# Side-chain choices in a minibinder for a MerR family regulator

A tryptophan stands out at this binding site, with several binder side chains gathered around its broad ring. It belongs to the target, a MerR family transcriptional regulator from Actinomycetes.

Target sequence, possibly a single domain: MTIGDLARRTGVPAKVLRRHHDLGLIYGLGRSRAGYRLFDEHALWCVGVITTLRALGLSEAEIRQLAATCDDAAWPVGPQLAELLARSRTRIEARIRDLDGQRHRIDEFEHRHHDALTRGDPPRPGRRLAVEPDPRTCGCGA

Starting minibinder, 74 residues: GGGGDEDERLREQLFMILLYFRVRRPLRRFEEFLDRFEEESESEDDEEELQRFIEAFNERMERRYERFLRRFFQ

The predicted pose of the binder on its target:
């Protein structure tokens, strides 16, 4: 299959697939007589692995690092993957804390301006004006 | 935990990930050979030689896969 076919079957943009091929993370079978890079079911598998690891929060650089280590060593892949997954978990936990903080800031803003947000009263001046509200959080659906 | 189907799916995912990294080096070397062969290919004899190389490579990869299966499911 061509890179265009691979993109359609995987849902991954052809630009991303070409980058992964150039980085040695996916493989081609050479070129057609028309000059197109050809791929097979092994390429689908490679993309599936990369997609899974990306969904678990590993960066492309971390995937390349794991691949380079496995190329040079007799093994073990498992412990090194476990280390990278632990780093990803730490990043994810930090992000959850940040998002919880943001949710708390929304709660405080809504509590402080309850009358203005429920009755349409103008906000009271007297301090630095609030940042313009994000339309997604203003209850615009009702 | 209680999902046998979920546990099997997750184990299969892990298997496929570990297999990818185990066979990556021979796949990369195979691609390098194909690129060089494509640049130098001039005849039908070259095409038959390529076919023989592909078959030998596939047999080697099947042996790696079978060894990995035995270790992973033991």
């Amino acid at each position: 299959m061509t890179i265009g076919d691979l993109a359609r079957r995987t849902g991954v943009p052809a630009k991303v697939l070409r980058r992964h091929h150039d980085l040695g993370l996916i493989y081609g079978l050479g070129r057609s007589r028309a000059g197109y890079r050809l791929f097979d079911e092994h390429a689908l598998w490679c993309v599936g692995v990369i997609t899974t690891l990306r969904a678990l929060g590993l960066s492309e650089a971390e995937i390349r690092q794991l691949a380079a280590t496995c190329d040079d060593a007799a093994w073990p892949v498992g412990p090194q993957l476990a280390e990278l997954l632990a780093r990803s978990r730490t990043r994810i936990e930090a992000r959850i804390r940040d998002l919880d903080g943001q949710r708390h800031r929304i709660d405080e803003f809504e509590h402080r301006h309850h009358d203005a947000l429920t009755r349409g009263d103008p906000p009271r001046p007297g301090r630095r004006l609030a940042v313009e509200p994000d339309p997604r959080t203003c209850g615009c659906g009702a | 935990g209680g999902g046998g189907d979920e546990d099997e799916r997750l184990r299969e995912q892990l298997f496929m990930i570990l297999l990818y990294f185990r066979v990556r080096r021979p796949l990369r070397r195979f691609e390098e050979f194909l690129d060089r062969f494509e640049e130098e290919s001039e005849s039908e004899d070259d095409e038959e030689e390529l076919q023989r190389f592909i078959e030998a490579f596939n047999e080697r990869m099947e042996r790696r896969y079978e060894r990995f299966l035995r270790r992973f499911f033991q």

Every structure and outcome here comes from computation, not measurement. At the start, the binder's first helix lies across target Trp45, a hydrophobic patch around target Leu53 and Leu66, and charged target residues Arg37 and Asp71. Each mutant is made from, and compared with, the best design so far, called the working design.

## 1. Arg25Asn

Where does Arg25Asn land relative to the working design? Above it, by prediction. In the binder's first helix, Arg25 only grazes target Asp71, whereas asparagine hydrogen-bonds to it, so the short amide may be better placed. Binder Phe30 also gains contact with target Leu29, though binder Arg24 loses its backbone hydrogen bond to target Tyr27. The mutation is kept.

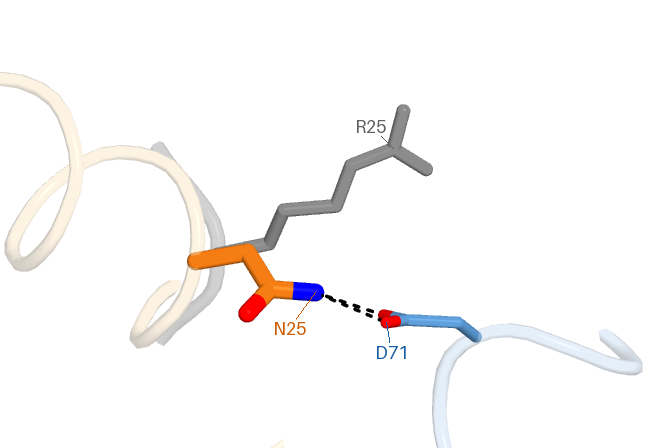
Arg25Asn beside target Asp71, with the old side chain gray, the new one orange and the target blue. Here and below, any dashes link polar atoms that lie close in one sampled model; the text counts only contacts that most of the models share.

## 2. Met16Glu

Does Met16Glu improve on the working design? Yes, predicted binding improves. Methionine rests against target Trp45 and hydrogen-bonds to it through the binder's backbone. Glutamate makes a side-chain hydrogen bond instead, plausibly with the indole NH. Although binder Ile17 loses contact with target Val49, Glu16 is carried forward.

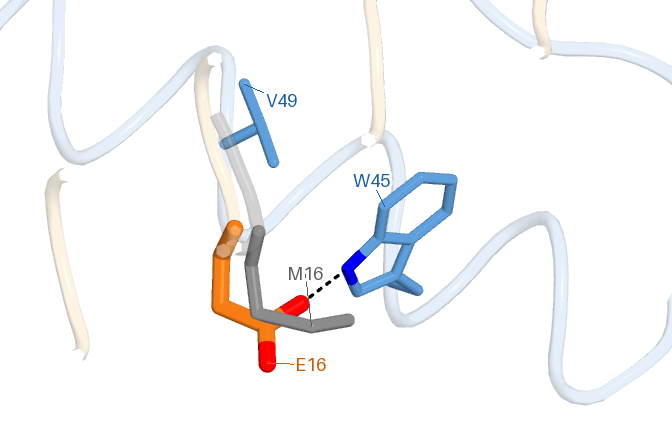
Met16Glu with target Trp45 and Val49.

## 3. Leu19Tyr

Consider Leu19Tyr: does it raise, lower or preserve binding? It lowers predicted binding sharply. Both side chains lie against target Trp45, so the contacts do not explain the drop, though the larger ring may fit awkwardly. Leucine stays.

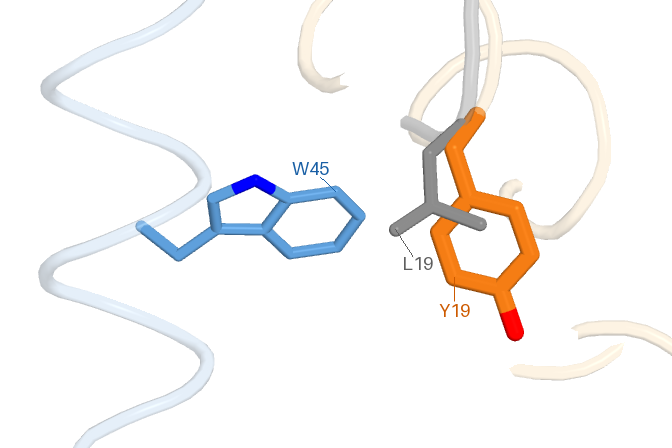
Leu19Tyr with target Trp45.

## 4. Phe21Val

Would Phe21Val be worth keeping? No, predicted binding declines steeply. From the first helix, Phe21 reaches target Leu53, Leu66, Ala67 and Val77. With valine, the binder cannot be placed reliably, perhaps because so short a side chain cannot span this hydrophobic patch.

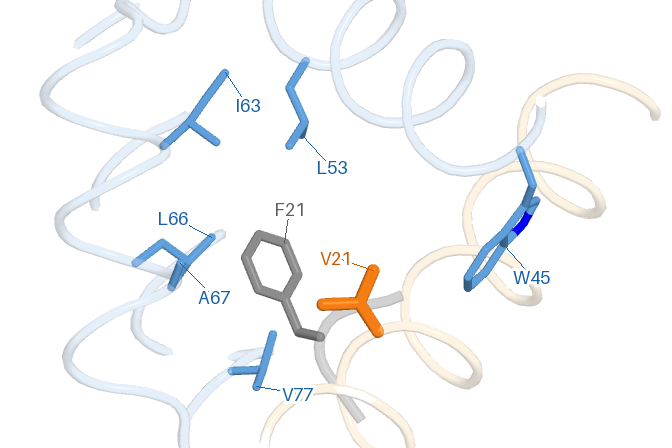
Phe21Val laid onto the earlier design's pose, with target residues including Leu53, Leu66, Ala67 and Val77.

## 5. Phe21Ser

True or false: Phe21Ser costs some binding. True, and the predicted loss is large. No dependable binding arrangement emerges. Small, polar serine presumably cannot replace the ring's contacts with the target's hydrophobic patch, and the mutant is dropped.

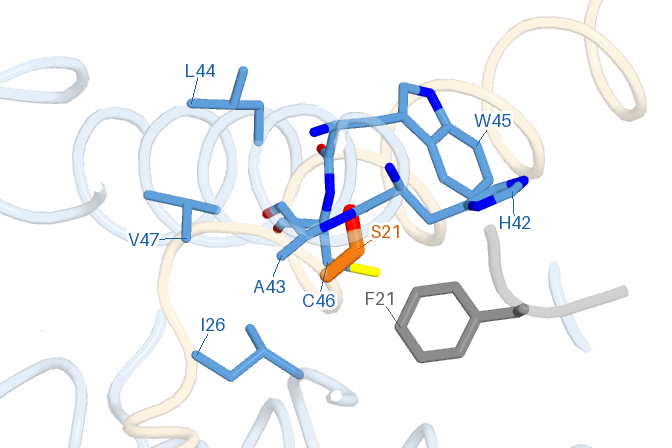
Phe21Ser laid onto the earlier design's pose, with target residues including His42, Trp45 and Cys46.

## 6. Phe21Leu

Where does Phe21Leu rank against the working design? Below it in predicted binding. Leucine retains target Leu66, Ala67 and Val77 but misses Leu53, while binder Arg22 gains a hydrogen bond to the backbone of target Asp72. Partial coverage of the patch may explain why it fares better than valine or serine. Phenylalanine stays.

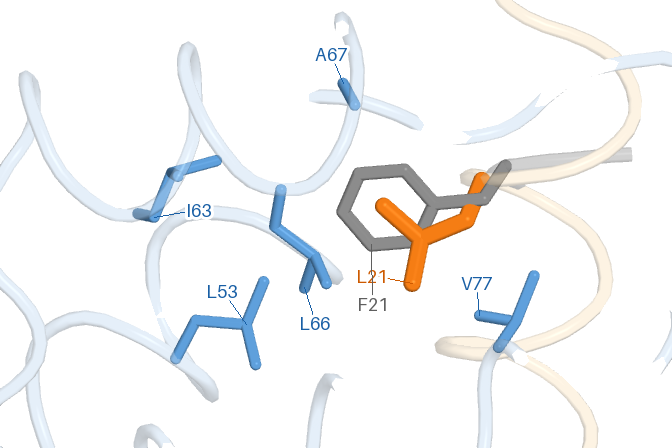
Phe21Leu with target Leu53, Ile63, Leu66, Ala67 and Val77.

## 7. Glu16Ile and Arg24Phe

Does combining Glu16Ile with Arg24Phe improve binding? No, predicted binding falls greatly. Binder Glu16 hydrogen-bonds to target Trp45, and binder Arg24 to target Tyr27 and the backbone of target Gly24. Neither new side chain can make such bonds, and the mutant's placement is uncertain. The pair is discarded, with neither mutation individually to blame on this evidence.

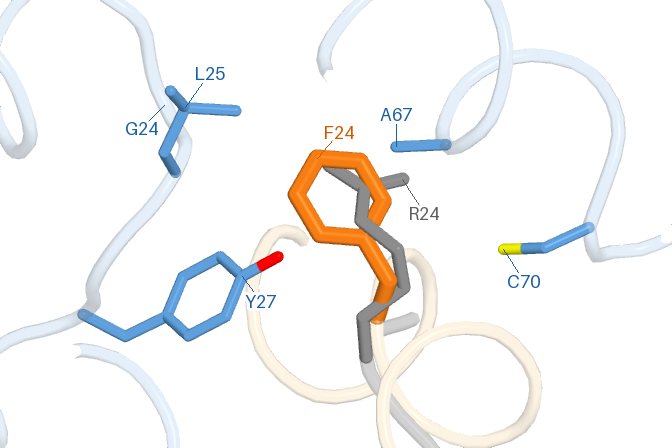
Arg24Phe with target Gly24, Leu25, Tyr27, Ala67 and Cys70.

## 8. Tyr65Arg

Does Tyr65Arg raise, lower or preserve binding? It raises predicted binding greatly. Tyr65, in the binder's second helix, has no consistent target contact, and arginine merely brushes target Trp45. However, binder Ile54 now meets target Leu29, and binder Phe57 meets target His42. The benefit may therefore be indirect, with the second helix settling closer to the target. Arg65 is kept.

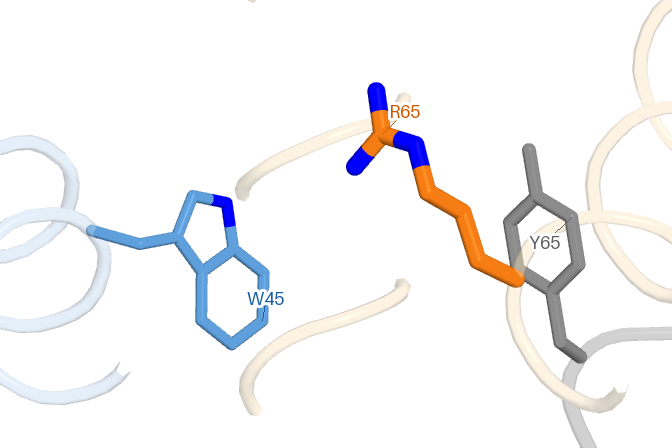
Tyr65Arg with target Trp45.

## 9. Glu16Phe and Ile17Tyr

Would Glu16Phe with Ile17Tyr be worth adopting? No, predicted binding drops heavily. The original residues hydrogen-bond to target Trp45 and touch target Leu53, respectively, whereas the mutant yields no trustworthy complex. Adjacent aromatic rings may crowd the interface, but their effects cannot be separated here.

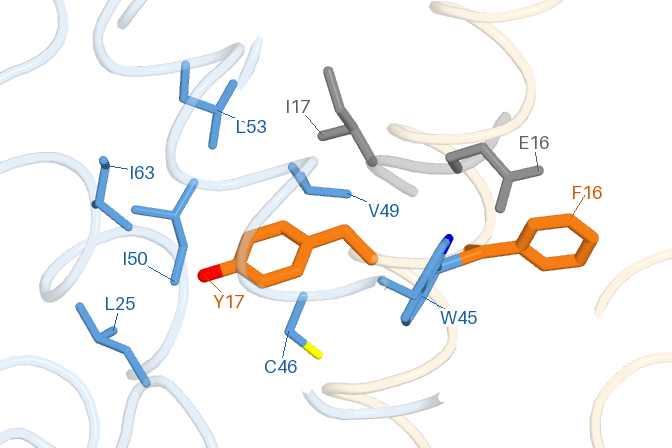
Glu16Phe and Ile17Tyr with target residues including Trp45, Val49 and Leu53.

## 10. Pro26Glu and Leu34Val

True or false: Pro26Glu with Leu34Val costs some binding. False; predicted binding increases. Binder position 26 makes no lasting target contact before or after, and valine touches target Leu29 as leucine does. Elsewhere, binder Tyr20, Asn58 and Phe68 gain contacts with target Ile50, His42 and Trp75, respectively, while binder Phe57 leaves target His42. Removing a proline may let the first helix adopt a more regular shape, but neither mutation can be credited alone. Both are carried forward.

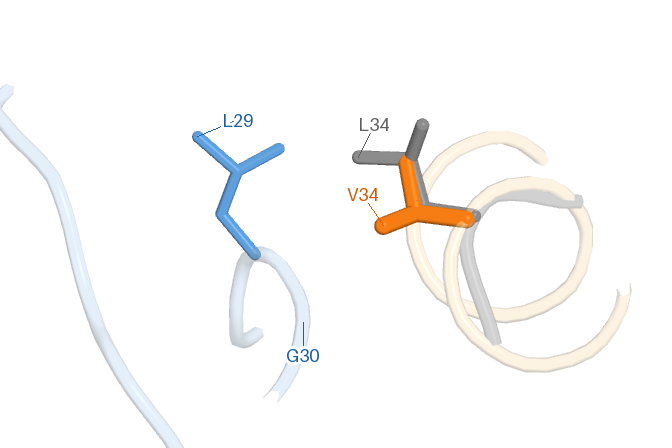
Leu34Val with target Leu29 and Gly30.

## 11. Phe21Leu

Where does Phe21Leu land against the present working design? On par, by prediction. Leucine holds target Leu66, Ala67 and Cys70 but gives up Leu53 and Val77. Since the same mutation hurts in mutant 6, the broader interface may now cushion the smaller side chain. The working design retains Phe21.

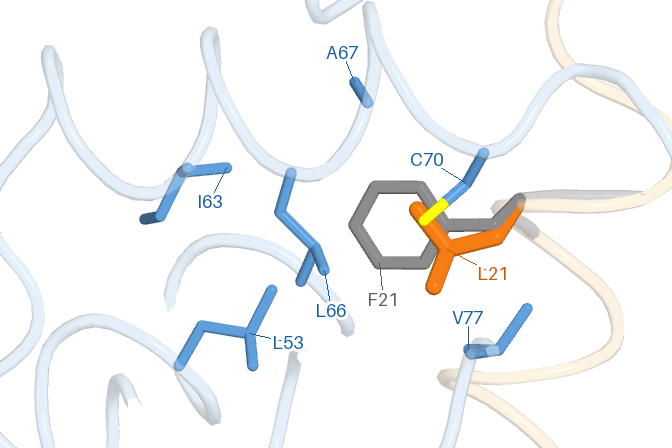
Phe21Leu with target residues including Leu53, Leu66, Cys70 and Val77.

## 12. Glu16Phe

Does Glu16Phe alone improve binding? No, predicted binding declines. Phenylalanine replaces the hydrogen bond to target Trp45 with nonpolar contact. Binder Ile17 regains target Val49, but binder Asn58 and Phe68 lose target His42 and Trp75, respectively. Together with Met16Glu, this suggests that a side-chain hydrogen bond suits this position better than hydrophobic bulk. Glutamate stays.

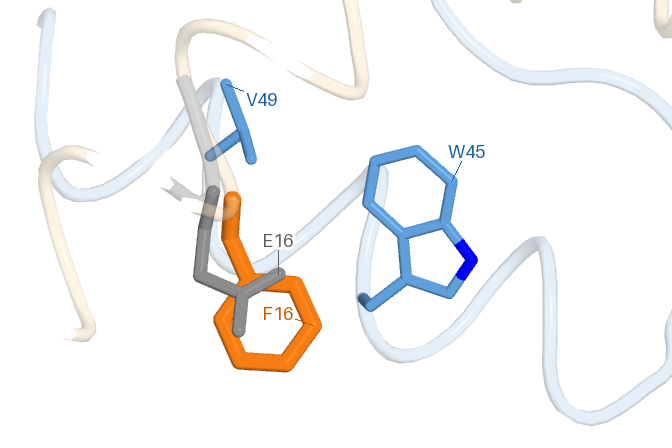
Glu16Phe with target Trp45 and Val49.

## 13. Phe68Leu

Consider Phe68Leu: is binding raised, lowered or preserved? It is predicted to be roughly preserved. In the second helix, phenylalanine leans on target Trp75, whereas leucine finds no regular partner. That aromatic contact appears dispensable. The working design is unchanged.

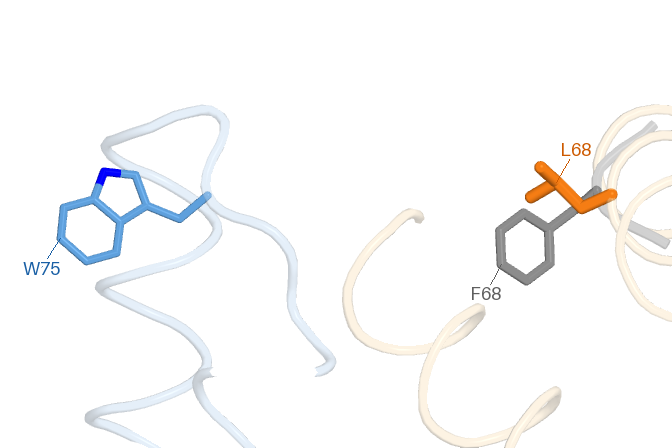
Phe68Leu with target Trp75.

## 14. Arg22Met

Would Arg22Met be worth keeping? Not especially; predicted binding hardly changes. This first-helix position trades contact with target Trp75 for target Ala74, suggesting that its positive charge contributes little. Arginine remains.

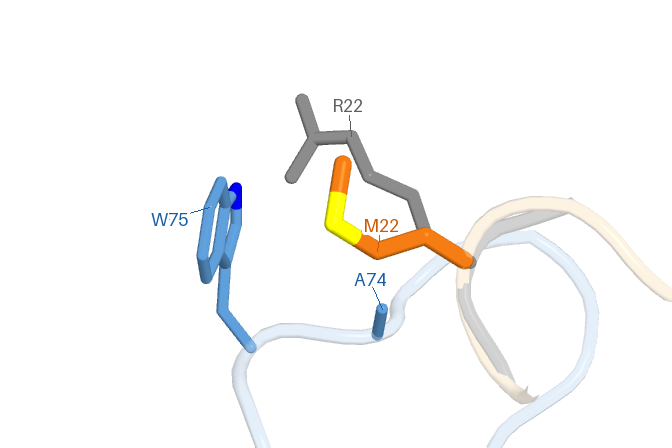
Arg22Met with target Ala74 and Trp75.

## 15. Phe21Lys and Val23Tyr

True or false: Phe21Lys with Val23Tyr weakens binding. True, by a wide predicted margin. Binder Phe21 covers the target's hydrophobic patch and binder Val23 touches target Trp45, but the mutant has no convincing placement. Burying lysine's charge could be costly, as could squeezing in tyrosine; neither effect is isolated. Both mutations are dropped.

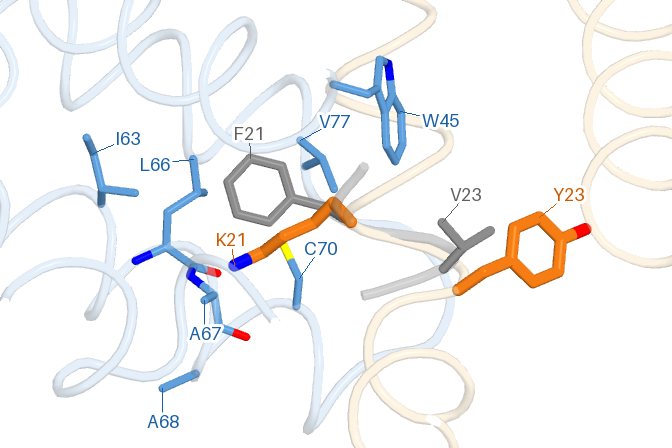
Phe21Lys and Val23Tyr laid onto the earlier design's pose, with target residues including Trp45, Leu66, Cys70 and Val77.

## 16. Ile17Thr and Leu27Trp

Where does Ile17Thr with Leu27Trp stand relative to the working design? Below it in predicted binding. Threonine keeps target Leu53 and adds Val49. Tryptophan keeps target Tyr27 and His42, adding a hydrogen bond to the latter, but loses target Trp45. Binder Asn58 and Met61 also lose target His42, and binder Tyr20 loses target Ile50. The bulky ring may displace the second helix, although threonine's polarity could also matter. Neither mutation is kept.

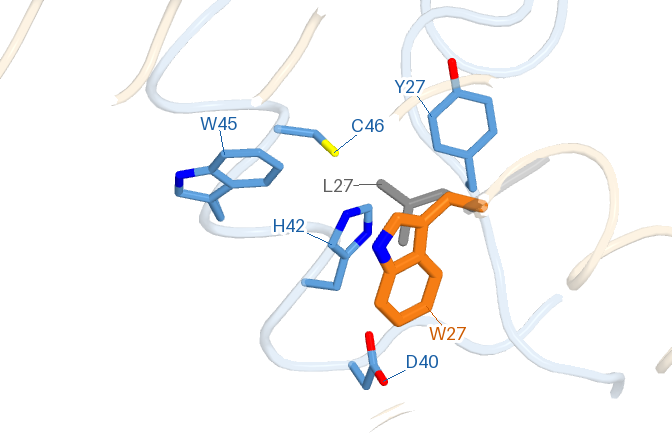
Leu27Trp with target Tyr27, Asp40, His42, Trp45 and Cys46.

## What this target wants from a binder

The best design overall carries Met16Glu, Arg25Asn, Pro26Glu, Leu34Val and Tyr65Arg. It ranks far above the start in predicted binding, with a confidently modelled interface.

Final sequence: GGGGDEDERLREQLFEILLYFRVRNELRRFEEFVDRFEEESESEDDEEELQRFIEAFNERMERRRERFLRRFFQ

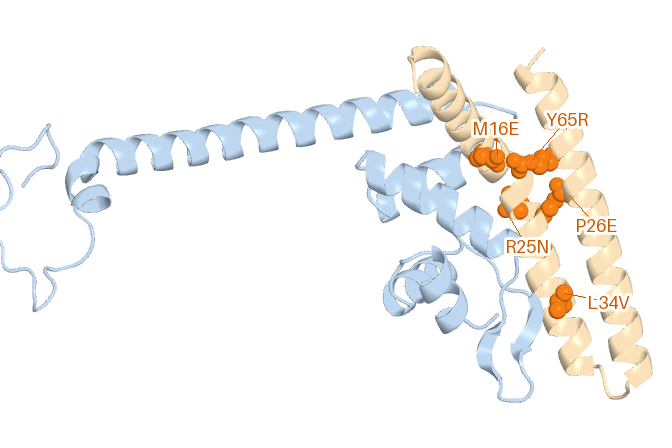
The final complex, with the target pale blue, the binder pale orange and side chains that differ from the start as orange spheres.

The predictions favor a first helix with a large hydrophobic residue at position 21, facing the patch around target Leu66. Phenylalanine is the safest choice, with leucine matching it only in the later design. Near target Trp45, they favor hydrogen-bonding glutamate at binder position 16 and leucine over tyrosine at 19. Near target Asp71, they prefer asparagine to arginine at 25.

Binder Tyr20, Arg24 and Leu27 also carry the modelled interface, and binder Glu31 and Asp35 form salt bridges with target Arg37, though none is tested alone. Arg65 and the Glu26–Val34 pair are favored, possibly because they help the second helix engage, while positions 22 and 68 tolerate the replacements tried.

The predictions argue against small or polar residues at binder position 21 and phenylalanine at 16. Added aromatic bulk at 17, 23, 24 or 27 also deserves caution, although that evidence comes only from paired mutations.